A helical minibinder against a PadR family transcriptional regulator

The starting design is a three-helix minibinder of 67 residues that lies across the β-strands of a PadR family transcriptional regulator from Bacillota.

Target sequence: MKSQMLKGVIEGVILKIIKDKETYGYEIVETLRLNGFYNMTESTVYPILQRLSKKGLIFSSKEKSKVGPKRKYYYITAKGEEYLLGFIEDFLELEENVRNILGVKNDNESR

Starting binder sequence: DEEVEEVEELFQKAIDALEELEENPEKAEDAEEAIEEFIAAANAAGFGGSENLERVLERRFDRALNQ

Structure prediction before any mutation:
């Protein structure tokens, strides 16, 4: 999948991962890969996390870990939850509109 | 930008205080003060009502007290 197509969508996906679970950068990358985003790496994901943090959509903290050095954990903020709800609505609308033009599925039309 | 950074720094301080409480039970009052300072700043900046962040801090505080 081309990186330009992912840019706006991947932020919302990462935000959902963070909403669902207290997590850190490596775990976010692995979650993305397990869900079909095979080209995602830490070098791709960390700039996105930094942008989300600067917008106040997530907070981070360095915390003790059972294994290895301290890890940077991410937490969704109330602002982030509001943004995520809007993203989900916008994505579902986008998905339906694209499907209609591509002729993939429409109960009322068969093109 | 500066307001977001200030609130995030207070979140970090609350987490740090909770980590210290986990190792040192007499630090409960210090941890409580750090958590309240974060909540107050978050509410003033419009981050209030984030059940996730408040719940995270509350759960860790309770866990540290119960050891």
């Amino acid at each position: 999948m081309k990186s330009q197509m992912l840019k706006g969508v991947i932020e919302g996906v990462i935000l959902k991962i963070i909403k669902d679970k207290e997590t850190y950068g490596y775990e976010i990358v692995e979650t993305l890969r397990l869900n079909g985003f095979y080209n995602m790496t830490e070098s791709t994901v960390y700039p996105i996390l930094q942008r989300l943090s600067k917008k106040g959509l997530i907070f981070s903290s360095k915390e003790k870990s059972k294994v290895g050095p301290k890890r940077k954990y991410y937490y969704i903020t109330a602002k982030g939850e509001e943004y995520l709800l809007g993203f989900i609505e916008d994505f579902l609308e986008l998905e339906e509109n694209v499907r209609n033009i591509l002729g993939v599925k429409n109960d009322n039309e068969s093109r | 930008d500066e307001e977001v950074e200030e609130v995030e720094e207070l979140f970090q301080k609350a987490i740090d205080a909770l980590e210290e409480l986990e190792e040192n039970p007499e630090k409960a009052e210090d941890a409580e003060e750090a958590i309240e300072e974060f909540i107050a700043a978050a509410n003033a900046a419009g981050f209030g009502g984030s059940e996730n962040l408040e719940r995270v801090l509350e759960r860790r505080f309770d866990r540290a007290l119960n050891q």

Binder helix 1 follows the target from Gly56 through Phe59 to Lys64. Helix 2 also reaches target Phe59, while the following loop and helix 3 cover target Tyr75 to Lys79. Every structure and outcome described here reflects a prediction model's view of the interface, not a laboratory measurement. Each step makes replacements in the parent sequence, meaning the best binder so far.

1. Glu8Arg + Glu19Lys + Phe38Tyr alters helices 1 and 2. Glu8 hydrogen-bonds to target Ser53 and Ser60, Glu19 to the backbone of target Lys64, and Phe38 rests against target Phe59. In our computational screen, the combination is predicted to weaken binding greatly. No reliable pose emerges. The charge reversals may be unwelcome beside the target's lysines, though their effect cannot be separated from that of the added hydroxyl.

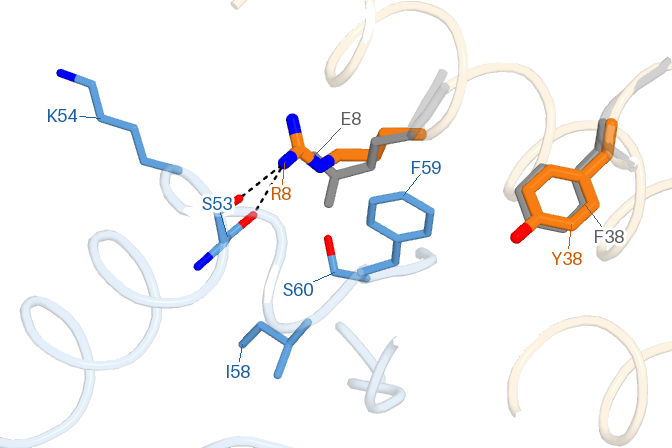
Glu8Arg and Phe38Tyr, with old side chains in gray and new ones in orange, near target Ser53, Phe59 and Ser60 in blue. Only one of the repeated predictions is pictured each time, with dashes for its possible hydrogen bonds; only those that persist from model to model count as bonds in the text.

2. Arg60Ala truncates the helix 3 residue that forms a salt bridge with target Glu63. With this replacement, the modelled complex seems more loosely bound. The binder's placement becomes uncertain. Alanine has neither the charge nor the reach to pair with the glutamate, which suggests that the bridge helps hold helix 3 in place.

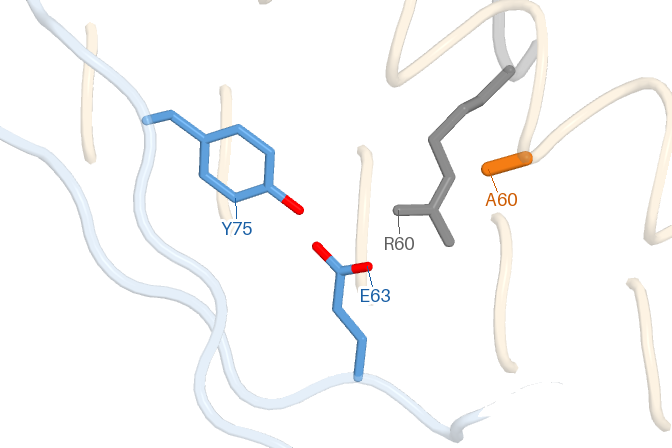
Arg60Ala beside target Glu63 and Tyr75.

3. Glu23Lys + Phe47Ala + Leu53Val changes the salt-bridge partner of target Lys64 and two hydrophobic residues that both touch target Phe59 and Thr77. The predicted binding outcome, compared with the parent sequence, is a loss. The model settles on no clear arrangement. Repulsion between lysines and thinner hydrophobic cover are both plausible causes.

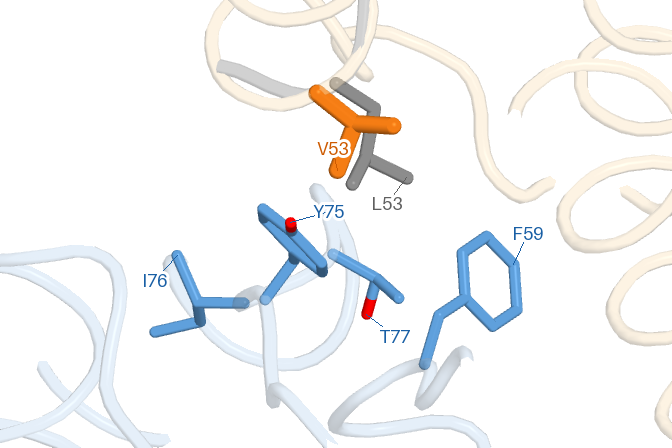
Leu53Val with target Phe59, Tyr75 and Thr77.

4. Arg60Lys puts a different cation opposite target Glu63. The screen predicts stronger binding, and this variant becomes the parent sequence. Lys60 keeps the salt bridge, while binder Val56 loses contact with target Glu22. Taken with the alanine result, this suggests that positive charge is useful here, although the contacts do not explain the preference for lysine.

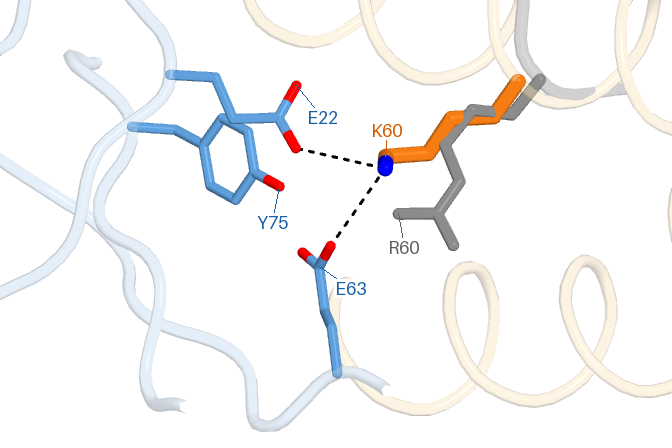
Arg60Lys with target Glu22, Glu63 and Tyr75.

5. Gln12Asp + Glu23Asp + Ser50Ile + Leu53Val spans the interface. Gln12 hydrogen-bonds to the backbone of target Lys62, Glu23 now only grazes target Lys64, Ser50 touches target Ala78, and Leu53 lies against target Phe59, Tyr75 and Thr77. The modelled complex seems far more loosely bound. Its geometry is unresolved. One possible cause is that aspartate, shorter than glutamine and lacking its amide, cannot keep the backbone bond.

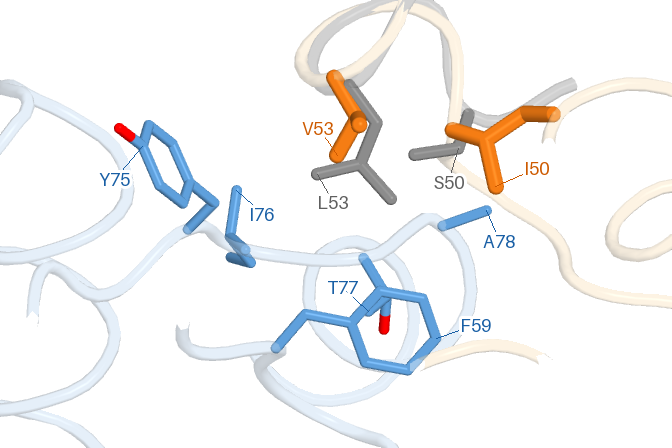
Leu53Val and Ser50Ile laid onto the parent's pose, near target Phe59, Tyr75 and Ala78.

6. Glu8Ser + Phe38Ile + Lys60Ile replaces residues that meet target Ser60, Phe59 and Glu63, respectively. Against the parent sequence, the computed outcome is a large loss. The binder cannot be placed with confidence. Isoleucine cannot form the salt bridge at position 60, and the smaller residues at 8 and 38 may compound that loss.

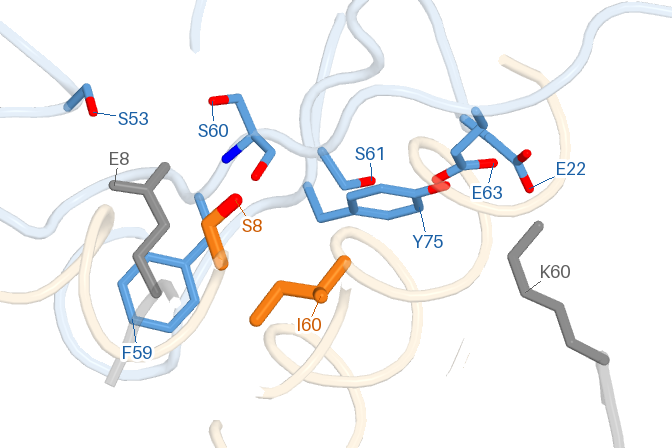
Glu8Ser and Lys60Ile superimposed on the parent's pose, with target Phe59, Ser60 and Glu63.

7. Asp1Asn + Val4Met + Glu8Lys + Asp16Met alters the amino terminus and helix 1. Val4 sits against target Gly56 and Glu8 bonds to target Ser60, while the aspartates merely brush target Lys54 and Lys62. These replacements are predicted to weaken binding sharply. No dependable contacts can be read. As in step 1, a cation at position 8 accompanies a loss of acidic residues, which may suit this lysine-rich surface poorly.

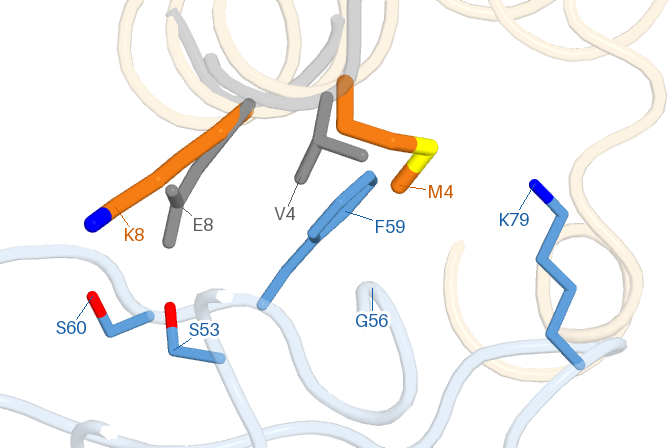
Glu8Lys and Val4Met laid onto the parent's pose, near target Gly56, Phe59 and Ser60.

8. Val4Ile + Glu8Gln + Leu21Phe changes the residues facing target Gly56 and Ser60, along with a leucine that has no lasting target contact. The modelled complex seems about as tightly bound, and the parent sequence stays. Ile4 still meets target Gly56. Gln8 keeps the bond to the backbone of target Ser60 but not to its side chain, and binder Phe11 gains contact with that serine. Phe21 stays out of the interface. A negative charge at position 8 therefore appears dispensable.

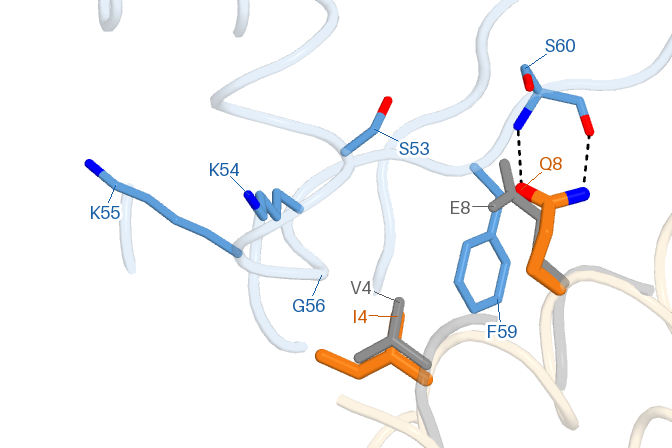
Val4Ile and Glu8Gln with target Gly56, Phe59 and Ser60.

9. Asn52Gln lengthens a helix 3 side chain that touches target Ile76 and hydrogen-bonds to its backbone. Relative to the parent sequence, the predicted outcome is a loss. Gln52 gives up those contacts and bonds to target Glu81 instead. In this setting, the extra methylene seems to trade a well-fitted backbone bond for a less useful one to a flexible side chain.

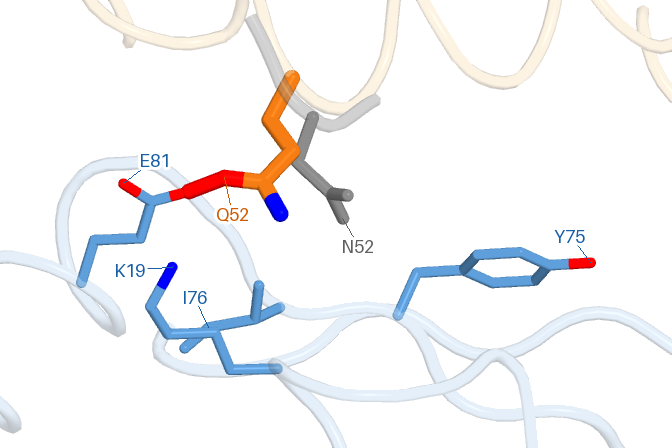
Asn52Gln with target Tyr75, Ile76 and Glu81.

10. Ala42Leu enlarges a helix 2 residue that makes no consistent contact with the target. In our screen, it is predicted to weaken binding. Leu42 reaches target Phe59, so the contacts alone do not explain the result. The larger side chain may crowd the binder residues already gathered around that ring.

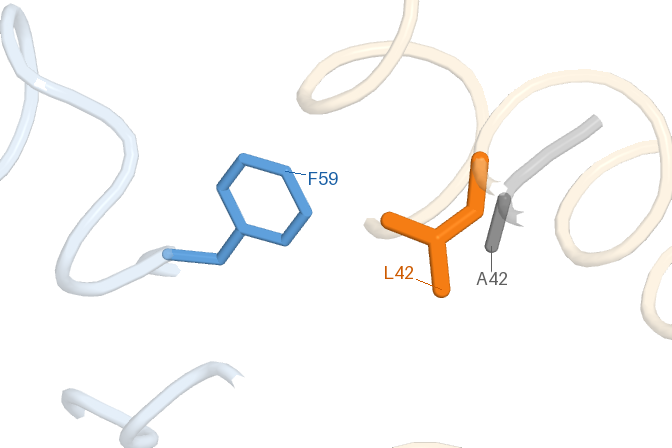
Ala42Leu beside target Phe59.

11. Gly46Asn + Val56Ala + Lys60Leu changes a loop glycine that skims target Lys79, a valine against target Tyr75 and the lysine paired with target Glu63. The computed complex seems much more loosely bound. No trustworthy pose results. Loss of the salt bridge is a likely contributor, in keeping with the alanine and isoleucine variants at position 60.

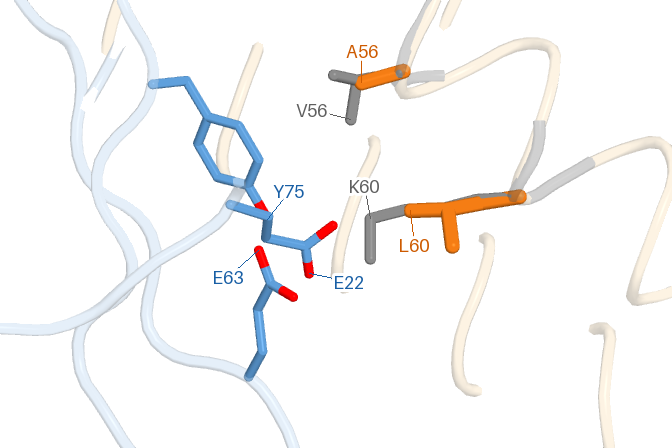
Lys60Leu and Val56Ala placed on the parent's pose, with target Glu22, Glu63 and Tyr75.

12. Val4Met + Ala45Gln + Phe47Val + Asn52Thr includes the loop phenylalanine that covers target Gly56, Phe59, Thr77 and Lys79. Val4 meets target Gly56, Ala45 grazes target Lys79, and Asn52 bonds to target Ile76. The predicted outcome against the parent sequence is a loss. Met4 adds contact with target Phe59, and Gln45 has no steady partner. Val47 makes only a backbone hydrogen bond to target Ala78, and Thr52 turns to target Glu81. The lost loop packing and the lost bond to target Ile76 probably outweigh the additions.

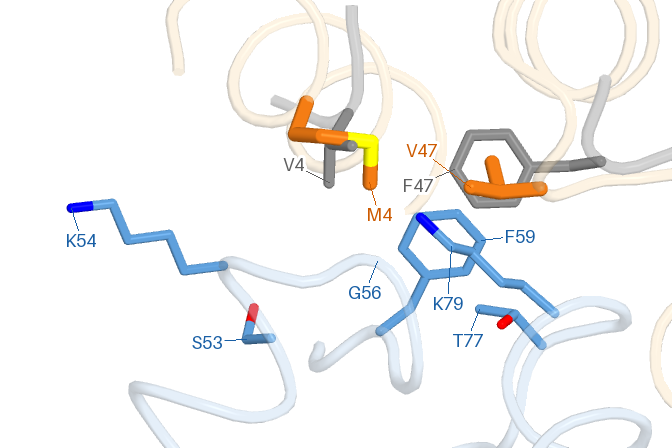
Phe47Val and Val4Met with target Gly56, Phe59, Thr77 and Lys79.

13. Glu8Gln + Phe47Leu + Asn52Gln + Val56Ala revisits residues that contact target Ser60, Phe59, Ile76 and Tyr75, respectively. The set is predicted to strengthen binding and is carried forward. Leu47 keeps most of the phenylalanine's packing and adds a backbone bond to target Ala78. Gln52 now bonds to the backbones of target Ile18 and Ile76, and binder Ser50 also bonds to the latter. Gln8 and Ala56 still meet target Ser60 and Tyr75. Since Asn52Gln alone is unfavorable, its companions may let the loop and helix 3 settle where the longer amide fits.

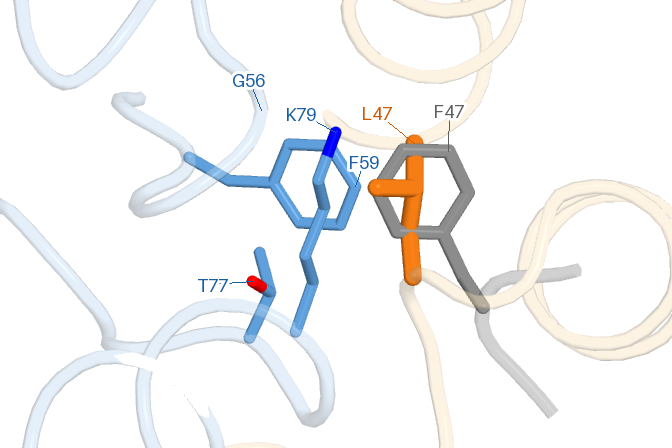
Phe47Leu with target Gly56, Phe59, Thr77 and Lys79.

14. Val4Ile + Val7Ala + Leu53Pro reshapes the nonpolar face, where Val4 touches target Gly56, Val7 target Phe59, and Leu53 target Phe59 and Tyr75. The modelled complex seems more tightly bound, making this the parent sequence. All these contacts persist, while binder Leu47 gains target Thr77 and binder Ser50 gains target Ala78 and a hydrogen bond to target Glu81. Smaller side chains may allow closer seating, and proline is often tolerated near the start of a helix, but no replacement is tested alone.

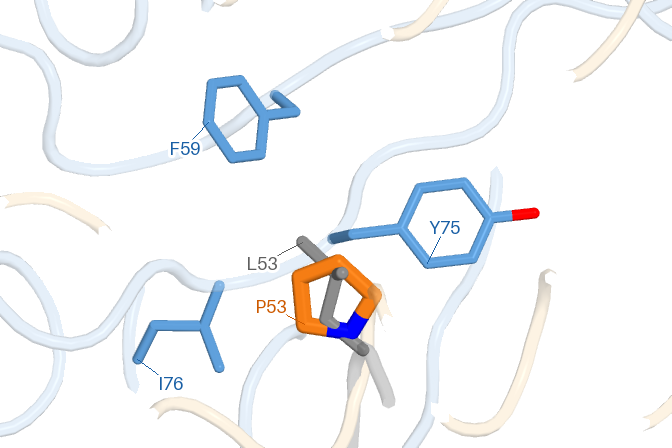
Leu53Pro with target Phe59, Tyr75 and Ile76.

15. Ile4Asn + Phe11Ser + Gln12Thr + Glu19Lys runs along helix 1. Ile4 meets target Gly56, Phe11 spans target Phe59 to Ser61 and Tyr75, and Gln12 and Glu19 bond to the target backbone. Compared with the parent sequence, the computed outcome is a large loss. The binder adopts a different pose, in which none of the new residues holds a steady contact. Removing the central aromatic ring along with the backbone bonds probably unseats the helix.

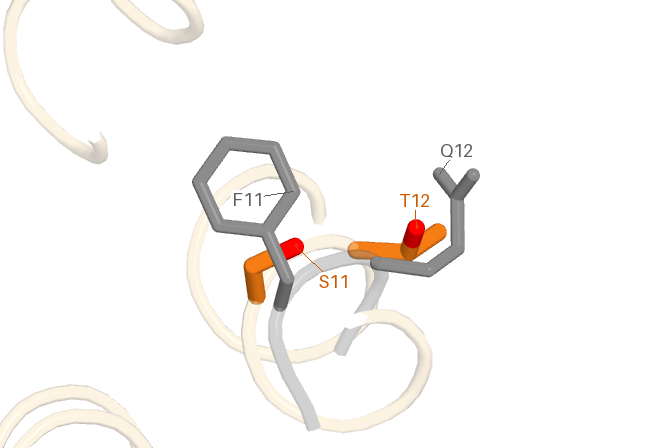
Phe11Ser and Gln12Thr, with the parent binder laid onto the new pose and no target residue close enough to draw.

16. Ile4Asn + Gln12Asp + Glu19Gln + Gly49Val changes the partners of target Gly56, Lys62 and Lys64, plus a loop glycine at the fringe of target Ala78. The screen predicts much weaker binding. The binding mode is left undetermined. Ile4Asn and Gln12Asp each recur from earlier large losses, which casts suspicion on both, although valine could also strain the loop.

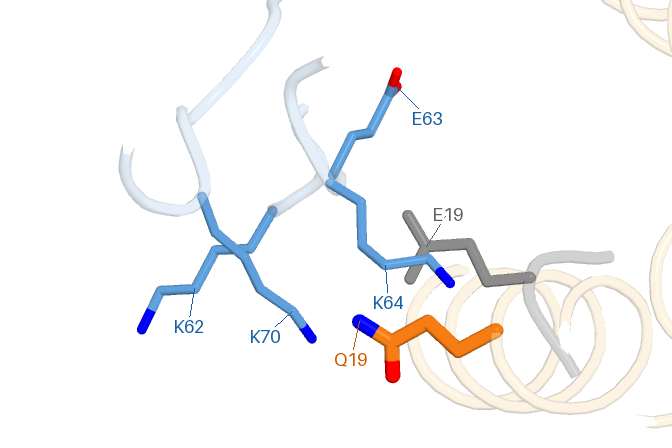
Glu19Gln laid onto the parent's pose, near target Lys62, Glu63 and Lys64.

17. Ile15Ala + Phe38Leu + Leu47Val + Ser50Arg affects two helices and the loop. Ile15 lies on target Ser61 and Glu63, Phe38 and Leu47 meet target Phe59, and Ser50 fits against target Ile76 to Ala78. The predicted complex seems far more loosely bound. No convincing pose is found. Shrinking three hydrophobic residues may leave gaps, and arginine may be too bulky for the serine's niche.

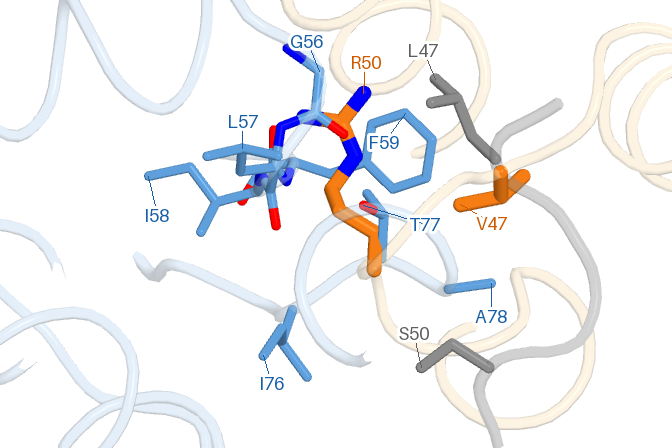
Leu47Val and Ser50Arg superimposed on the parent's pose, with target Phe59, Ile76, Thr77 and Ala78.

18. Glu2Pro + Glu20Asp + Glu22Ala + Glu23Asp replaces helix 1 glutamates, of which only Glu23 has a steady partner, forming a salt bridge with target Lys64. The predicted outcome is a gain, and the variant becomes the parent sequence. Asp23 keeps the bridge, and the others remain without lasting contacts. The interface offers no clear explanation, though a change in helix-end conformation or surface charge is possible.

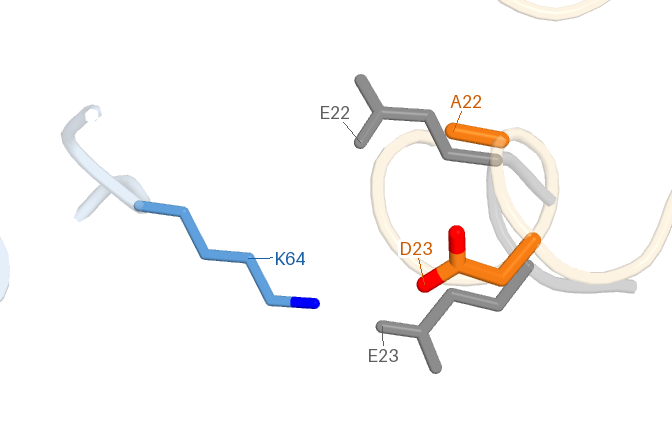
Glu23Asp and Glu22Ala with target Lys64.

19. Gln12His replaces the amide that lies against target Ser61 and bonds to the backbone of target Lys62. It is predicted to weaken binding and is not kept. His12 hydrogen-bonds to target Ser61 instead. The stiffer ring apparently cannot reproduce glutamine's reach to the backbone.

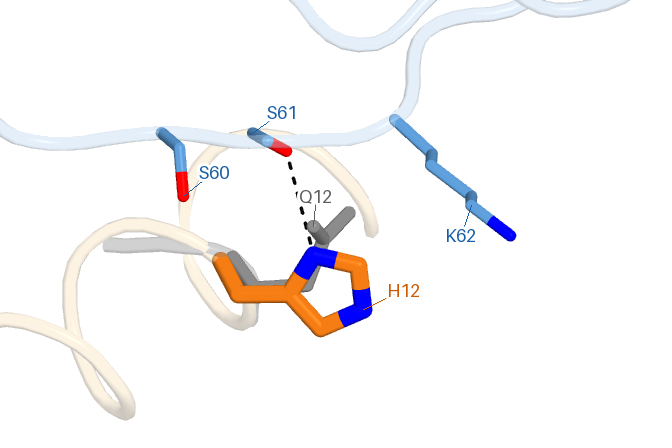
Gln12His with target Ser60, Ser61 and Lys62.

The best design is that of step 18, which also carries the replacements of steps 4, 13 and 14. It is predicted to bind far better than the starting design, and its interface is modelled with confidence.

Final binder sequence: DPEIEEAQELFQKAIDALEDLADNPEKAEDAEEAIEEFIAAANAAGLGGSEQPERALERKFDRALNQ

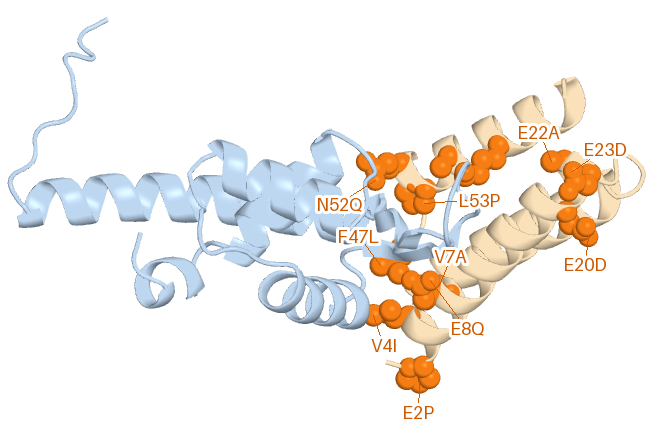
The whole final complex, with the target in pale blue, the binder in pale orange and side chains that differ from the start as orange spheres.

The predictions favor a closely fitted hydrophobic patch around target Phe59 and Tyr75. It combines aromatic binder residues at 11 and 38, leucine at 47 and compact residues at 7, 53 and 56, flanked by isoleucines at 4 and 15. More bulk is not automatically useful: leucine at 42 adds a contact yet lowers predicted binding. Alanine or valine at 47 and polar residues at 4 or 11 appear only in unfavorable combinations, so they warrant caution, although none is tested alone.

Around this patch, the predictions favor hydrogen bonds to the target's backbone. Binder Gln8, Gln12 and Glu19 reach target Ser60, Lys62 and Lys64, and an amide at binder position 52 reaches target Ile76, with a small serine nearby at 50. Histidine at 12 is disfavored, and glutamine at 52 is favored only in the company of other replacements.

At the rim, the predictions favor complementary charges: binder Lys60 against target Glu63 and an acidic residue at 23 against target Lys64, joined in the final model by binder Arg59 against target Glu22. They argue against removing the cation at 60 and, less directly, against introducing one at 8, 19 or 23.